Substitutions in a minibinder against a Ponticaulis response regulatory domain

Target, a response regulatory domain-containing protein from Ponticaulis (possibly a single domain of it): MSHPVTATHAAQITQVLLVDDHPAFSRLVELFANKWGKGAYKVTAVASIEEAVIALTLNVFDAILLDGRLSDDRSPGENAEILAETYQGPIILFSGMSPLNFSTSPDYSRFVGSISKDDLPKDYFVDQIQSFISKHREMRSAEANK

Starting binder, 81 residues: RERAEDLFERFVDELDGADEDEQKQVARDYYADLKDYYANESHSSDDDHDDRRYFARMLRFVRQMLEEFDDDDFDDDRRRR

Modelled complex:
């Protein structure tokens, strides 16, 4: 279906669910995503996996940014598995440190990629999110053809 | 500590309420407040050592933020070049 000329980007807002238990930092992420996305990106922040599961039942999200160090007893992989029970879109690790074993550890197998929190003040921050949305879409197309 | 968290929360509140022209000044004020807080928190303990690392990272983060606000202007100039 062809898109109207004005509807492709202006009417479609990319919805991102941020799971991070630092409320003030989460608001900063919301501000920068809006600033760098020029209004085309909206971040909804929740402070726990339990809240994230509820949010996923109420709304549709194009991507999840999952903090690697939530204040719970679960690893990032365990938290991603819980989200994946109800969410089929891309889950992106959002961390202050790039994990050395990201590509080899099964703990990161549910993540389409990772974004550094140090990139938040960079104007390409939302481009990284879009890149992982596109990567996930390609991966799902490849799986569907098998 | 909670005071560092309160300072950051106020920064975000002010930034959220500021228009684009005001956001630079809000960030500059926070940078100055962070430097003052960090100077007053200089105690020699293991917890203070981790706190010093945190504050140093936050100072770098806010400095990058301020540079990006100016780089927004530079990026516009670069596109015009």
């Amino acid at each position: 279906m062809s898109h109207p000329v004005t509807a492709t980007h202006a009417a479609q807002i990319t919805q991102v669910l941020l799971v991070d238990d630092h409320p003030a930092f989460s608001r900063l992420v919301e501000l920068f995503a809006n600033k760098w996305g020029k209004g085309a990106y909206k971040v909804t922040a929740v402070a726990s996996i339990e809240e994230a599961v509820i949010a996923l039942t109420l709304n549709v999200f194009d991507a999840i940014l999952l903090d690697g160090r939530l204040s719970d007893d679960r690893s990032p992989g365990e938290n991603a598995e819980i989200l994946a029970e109800t969410y089929q879109g891309p889950i992106i690790l959002f961390s202050g440190m790039s994990p050395l074993n990201f590509s080899t550890s099964p703990d990161y197998s549910r993540f389409v990629g990772s974004i550094s929190k140090d990139d938040l003040p960079k104007d390409y921050f939302v481009d990284q999110i879009q890149s992982f949305i596109s990567k996930h879409r390609e991966m799902r197309s490849a799986e569907a053809n098998k | 500590r909670e005071r560092a968290e309160d300072l950051f929360e106020r920064f975000v509140d002010e930034l959220d309420g500021a228009d684009e022209d005001e956001q630079k000044q809000v960030a500059r004020d926070y940078y100055a407040d962070l430097k003052d807080y960090y100077a007053n928190e200089s105690h020699s303990s293991d917890d203070d050592h981790d706190d010093r690392r945190y504050f140093a990272r936050m100072l770098r983060f806010v400095r990058q933020m301020l540079e990006e606000f100016d780089d927004d202007d530079f990026d516009d100039d670069r596109r015009r070049r």

The site comprised a helical stretch of the target, from Ala24 to Trp36, and nearby loop residues including His22, Pro121, Lys122 and Asp123. Binder helix 1 lay against target Ala24, Arg27, Leu28 and Leu31, while helix 3 reached Phe32 and the loop around Pro121. Structures and outcomes alike were computed, with no assay behind them. Each variant was built on and compared with the baseline, the best design up to that point. All substitutions were in the binder.

Variant 1 combined R53Y and E68Q in helix 3. Arg53 had no steady target contact, while Glu68 lay against target Lys122, close to the like-charged Asp123. In a word, the prediction was better, and both substitutions were kept. Gln68 packed against target Trp36 and Asp123, whereas Tyr53 made no lasting contact. Relief of charge repulsion was the likely benefit.

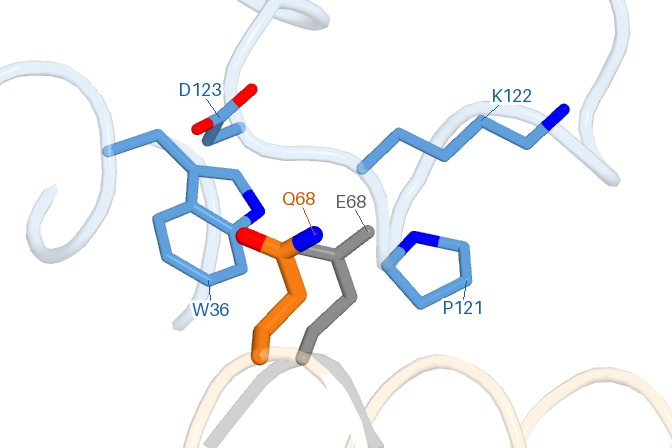
E68Q beside target Trp36, Pro121, Lys122 and Asp123, with the old side chain gray, the new one orange and target residues blue. Each close-up shows one of several predicted models, with close polar atoms joined by dashes; the discussion ignores those that don't recur across predictions.

Variant 2 carried D16N, E20Q and F61Y. Asp16 formed a salt bridge with target Arg27 and touched Leu31, Glu20 grazed target Lys35, and Phe61 rested on target Leu28, Phe32, Leu120 and Pro121. The modelled complex was far less favorable than the baseline, and the binder could not be placed reliably. Losing a charge pair or burying a hydroxyl among nonpolar groups could each have contributed.

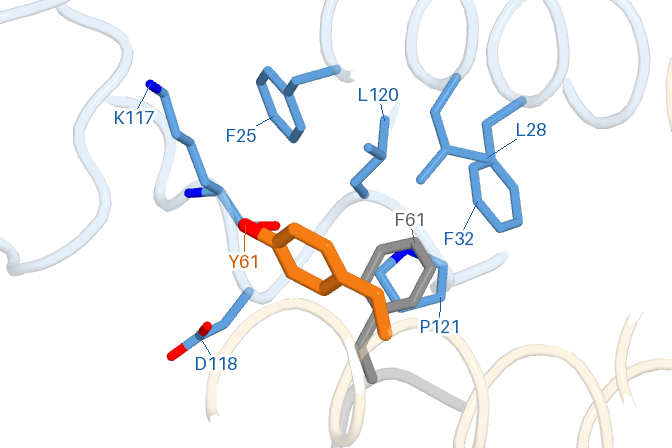
F61Y among target Leu28, Phe32, Leu120 and Pro121.

Variant 3 introduced L15E, D16A and Q68N. Leu15 and Asp16 both touched target Leu31, with Asp16 also bridging to Arg27, and Gln68 met target Trp36 and Asp123. Against the target, this form was predicted to perform far worse, with no dependable binding mode. It put a charge at a hydrophobic contact, removed a salt bridge and shortened the amide at 68, any of which might have been costly.

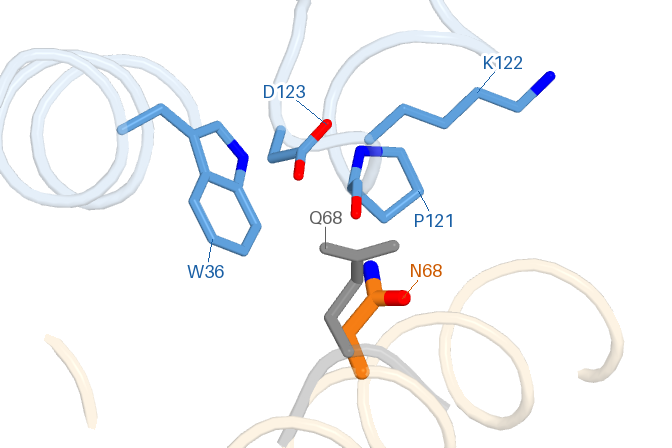
Q68N, overlaid on the baseline pose, near target Trp36 and Asp123.

Variant 4 paired E5D with F8W in helix 1. Glu5 only brushed target His22, whereas Phe8 nestled among His22, Ala24, Phe25 and Leu28. The computed verdict was worse. Asp5 had no steady partner, and Trp8 retained only target Ala24 and Leu28. New contacts appeared elsewhere, but Val12 lost target Ala24 and Asp16 its bridge to Arg27, suggesting that the larger ring displaced the helix.

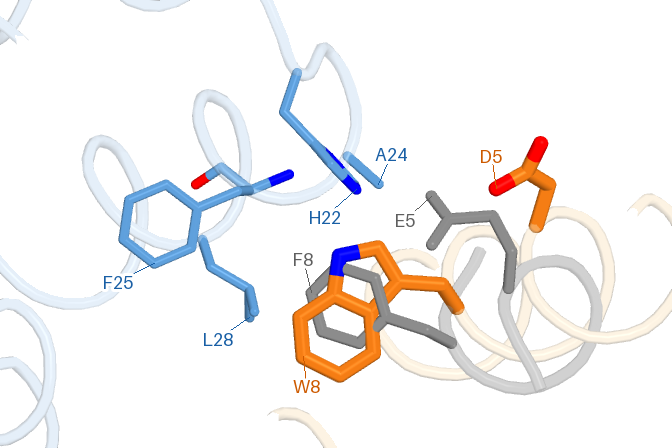
F8W and E5D beside target His22, Ala24, Phe25 and Leu28.

Variant 5 combined D13E with F61Y. Asp13 was salt-bridged to target Arg27, and Phe61 occupied the hydrophobic patch around target Leu28 and Leu120. In the modelled complex, binding was far less favorable and the binder's position uncertain. Because D13E preserved the charge and variant 2 also contained Tyr61, the hydroxyl was the stronger suspect, although it was never tested alone.

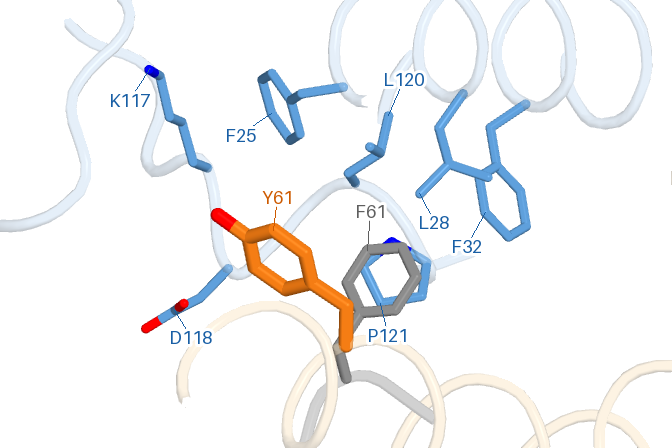
F61Y with target Phe25, Leu28, Phe32, Leu120 and Pro121.

Variant 6 changed helix 3 through Y54R, R57G and Q64S. Tyr54 had no steady partner, Arg57 bonded to the target's Gly96 backbone and Asp118 side chain, and Gln64 lay on target Pro121. This form was predicted to outperform the baseline and replaced it. Arg54 and Gly57 stayed clear of the target, but Ser64 hydrogen-bonded to the backbone of target Asp118 and, through its own backbone, to Lys122. Binder Glu67 and Gln68 also engaged Lys122, and Gln23 bonded to target Lys35. The small serine may have let the helix settle against the loop, outweighing the loss of Arg57.

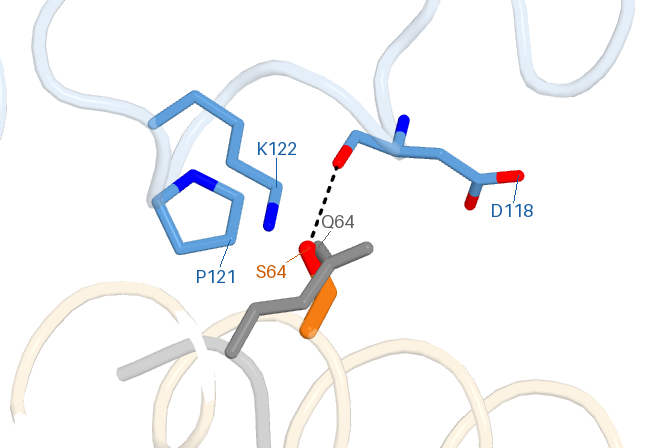
Q64S beside target Asp118, Pro121 and Lys122.

Variant 7 carried V12Q and D16N. Val12 packed against target Arg27, while Asp16 paired with its charge and touched Leu31. Put briefly, the prediction was far worse, and no reliable arrangement emerged. A polar group at 12 and a neutral one at 16 plausibly weakened the hold of helix 1 around Arg27.

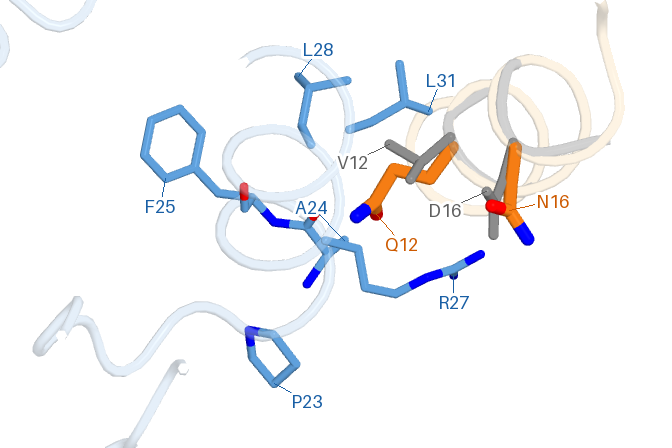
V12Q and D16N, overlaid on the baseline pose, near target Ala24, Arg27, Leu28 and Leu31.

Variant 8 introduced E5P, E9F and Q68E. Glu5 hydrogen-bonded to target His22, and Glu9 grazed Ala24. Gln68 contacted target Trp36 and Pro121 through Asp123, bonding to the Asp123 backbone. Modelled binding was far less favorable, with the docking unresolved. Glu68 would restore the repulsion with Asp123, but the starting design had docked despite it, so helix distortion by proline or the added phenylalanine may also have mattered.

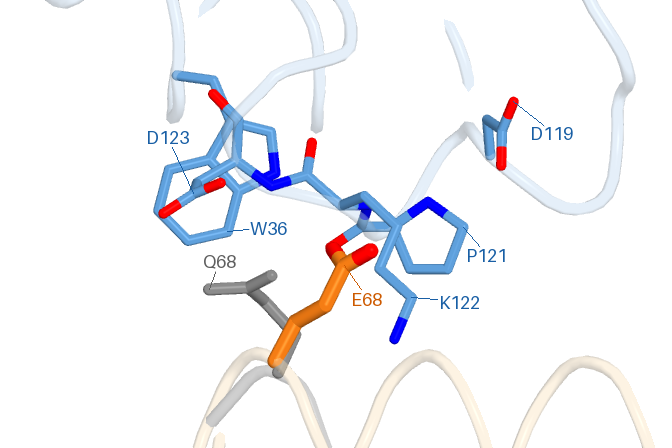
Q68E, overlaid on the baseline pose, near target Trp36, Lys122 and Asp123.

Variant 9 combined E5Q, F8M and E67P. Glu5 bonded to target His22, Phe8 sat between His22 and Leu28, and Glu67 formed a salt bridge with target Lys122. Predicted performance fell far below the baseline. Met8 touched only target Ala24, and Gln5 and Pro67 had no steady partners. Ser64 lost its bond to target Asp118, and Gln68 left Trp36 and Lys122. Both helices seemed to loosen, one lacking its aromatic ring and the other disturbed by proline.

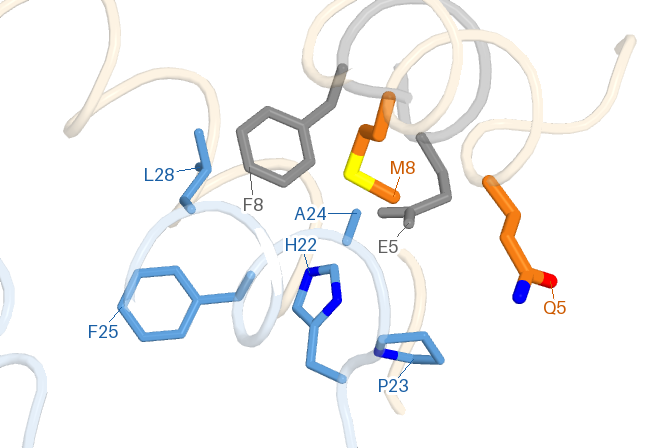
F8M and E5Q beside target His22, Ala24, Phe25 and Leu28.

Variant 10 carried D16E, D50E and D71K. Asp16 contacted target Arg27 and Leu31, while Asp50 and Asp71 had no steady contacts. The computed result was an improvement, and all three were carried forward. Glu16 preserved the salt bridge and packing, Glu50 remained unengaged, and Lys71 formed a new salt bridge with target Asp123. Charge reversal near that acidic residue was the most plausible source of the gain.

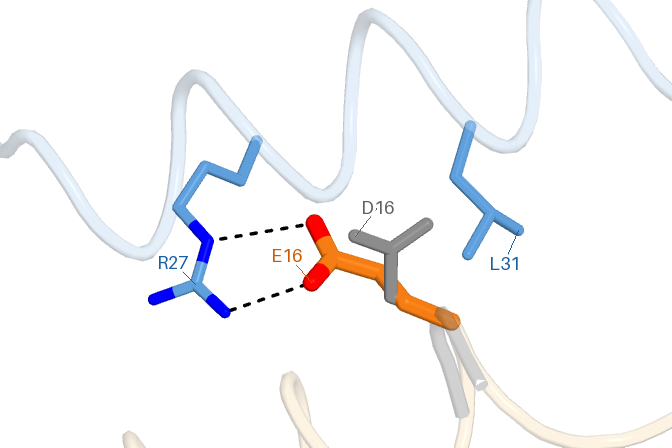
D16E beside target Arg27 and Leu31.

Variant 11 introduced L15F, E16R and R60Q. Leu15 lightly touched target Leu28, Leu31 and Phe32, while Glu16 and Arg60 formed salt bridges with target Arg27 and Asp118, respectively. The modelled complex was less favorable than the baseline. Phe15 packed on target Leu31, Phe32 and Lys35, but Arg16 faced the like charge of Arg27 and Gln60 disengaged. Although Glu9 picked up target Arg27, Phe8 slipped off His22 and Phe25. The added packing apparently could not offset these losses.

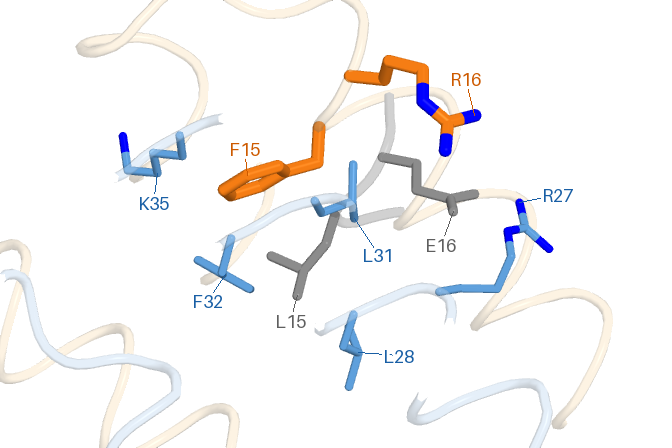
L15F and E16R near target Arg27, Leu31, Phe32 and Lys35.

Variant 12 paired Y53Q with R54Y. Tyr53 just reached target Arg69, and Arg54 had no steady contact. This form was predicted to perform worse. Neither new residue engaged the target, and the contacts offered no clear explanation.

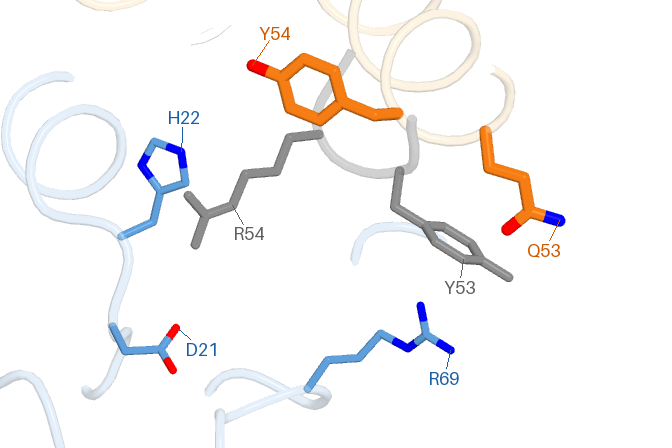
Y53Q and R54Y near target Asp21, His22 and Arg69.

Variant 13 combined E5L, M65F and E67P. Glu5 bonded to target His22, Met65 lay on target Phe32 and Pro121, and Glu67 paired with target Lys122. The prediction, in short, was far worse. Phe65 kept the methionine's partners, but Leu5 and Pro67 had none, and both Gln68 and Lys71 lost target Asp123. As in variant 9, proline probably disrupted the part of helix 3 facing the loop.

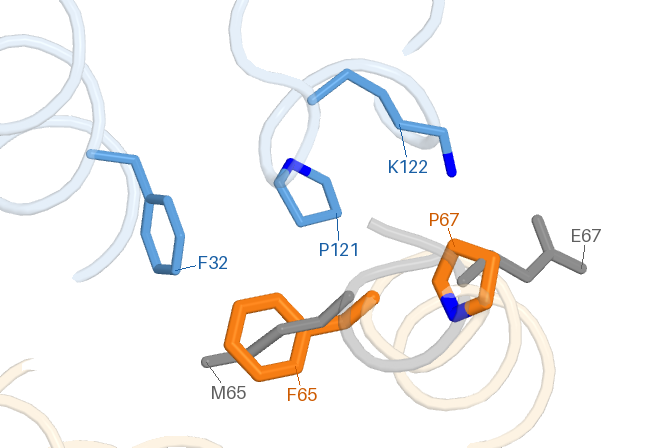
M65F and E67P beside target Phe32, Pro121 and Lys122.

Variant 14 carried F11H and L15I. Both original residues brushed target Leu28, and Leu15 also grazed Leu31 and Phe32. Modelled binding was far less favorable, and the binder found no reliable placement. Such light contacts hardly explained the drop; a polar ring and a β-branched side chain may instead have upset the binder's own packing.

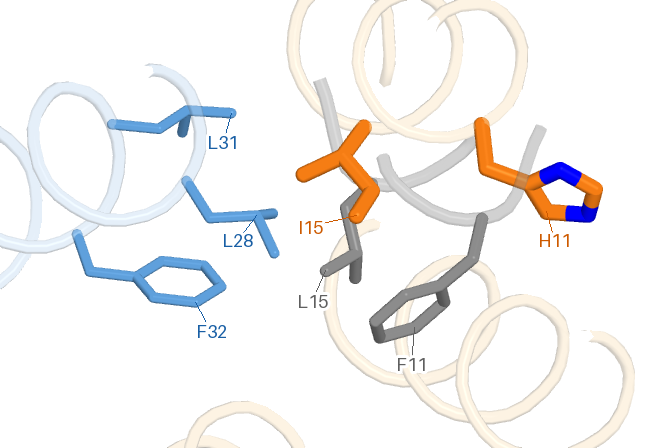
L15I and F11H near target Leu28, Leu31 and Phe32.

Variant 15 paired E5D with R54K. Glu5 touched and hydrogen-bonded to target His22, while Arg54 had no steady partner. Predicted performance was on a par with the baseline, which was retained. Neither new residue contacted the target steadily, and a salt bridge from Glu20 to target Lys35 disappeared. That bridge and the His22 bond thus seemed dispensable, pointing to F8W as the likelier liability in variant 4.

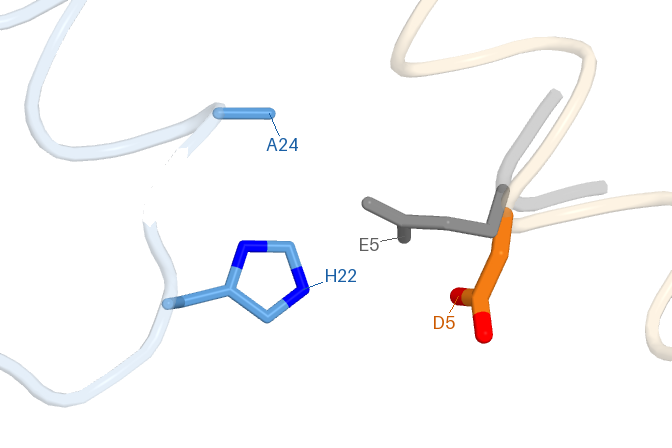
E5D near target His22 and Ala24.

Variant 16 introduced Q23L and F61L. Gln23, in helix 2, hydrogen-bonded to target Lys35, and Phe61 rested on target Leu28, Phe32, Leu120 and Pro121. The computed outcome was better, and this became the baseline. Leu23 packed against target Lys35, presumably along its aliphatic stem, and Leu61 kept all the ring's partners except Phe32. A compact nonpolar residue may have fitted that patch more easily, though either substitution could have supplied the gain.

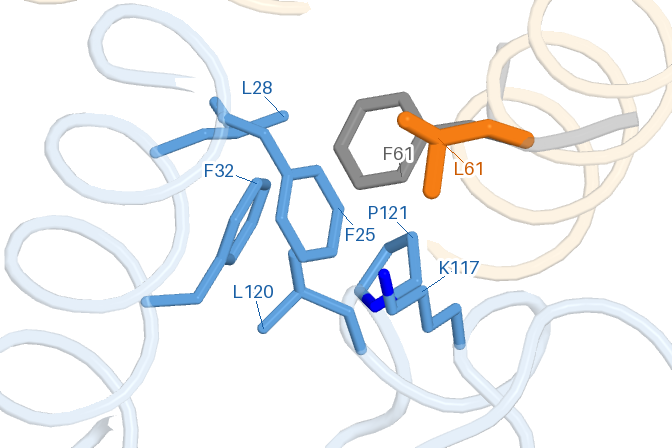
F61L among target Leu28, Phe32, Leu120 and Pro121.

Variant 17 combined R60K and M65G. Arg60 lay against target Asp118 in a salt bridge, and Met65 covered target Phe32 and Pro121. The modelled complex was far less favorable, with no trustworthy binding mode. Lysine preserved the charge, so the likelier cause was glycine, which removed hydrophobic packing and tends to destabilize helices.

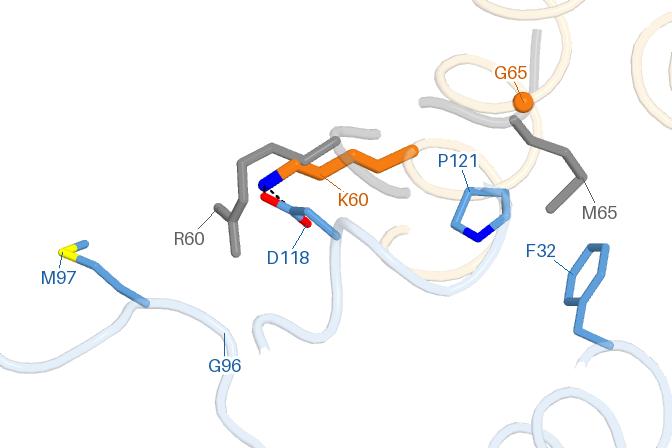
R60K and M65G near target Phe32, Asp118 and Pro121.

The best design overall was variant 16, which had a confidently modelled interface and was predicted to bind far better than the start. It carried D16E, Q23L, D50E, R53Y, Y54R, R57G, F61L, Q64S, E68Q and D71K.

Final binder: RERAEDLFERFVDELEGADEDELKQVARDYYADLKDYYANESHSSDDDHEDRYRFAGMLRLVRSMLEQFDKDDFDDDRRRR

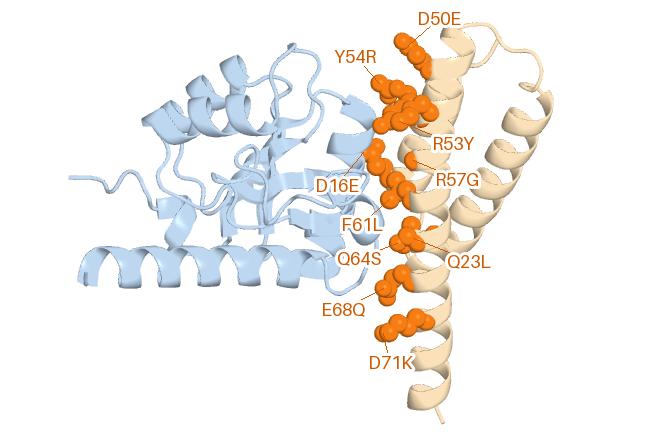
The final complex, with the target pale blue, the binder pale orange and side chains that differ from the start as orange spheres.

Although no substitution was tested alone, the predictions favored a nonpolar center. Binder Phe8 and Val12 covered target Ala24 and Leu28, while Leu61 and Met65 together covered Leu28, Phe32, Leu120 and Pro121, with Phe69 also on Phe32. Leu23 lay on target Lys35, and Phe11 and Leu15 appeared worth keeping. Around this center, the predictions favored complementary charges: acids at binder positions 13 and 16 for target Arg27, Arg60 for Asp118, Glu67 for Lys122 and Lys71 for Asp123. Small, polar Ser64 and neutral Gln68 suited the target's backbone from Asp118 to Asp123.

The predictions disfavored variants with tryptophan or methionine at binder position 8, polar residues at 11, 12 or 15, a neutral or positive residue at 16, tyrosine at 61, glycine at 65, proline at 5 or 67, and glutamate or asparagine at 68.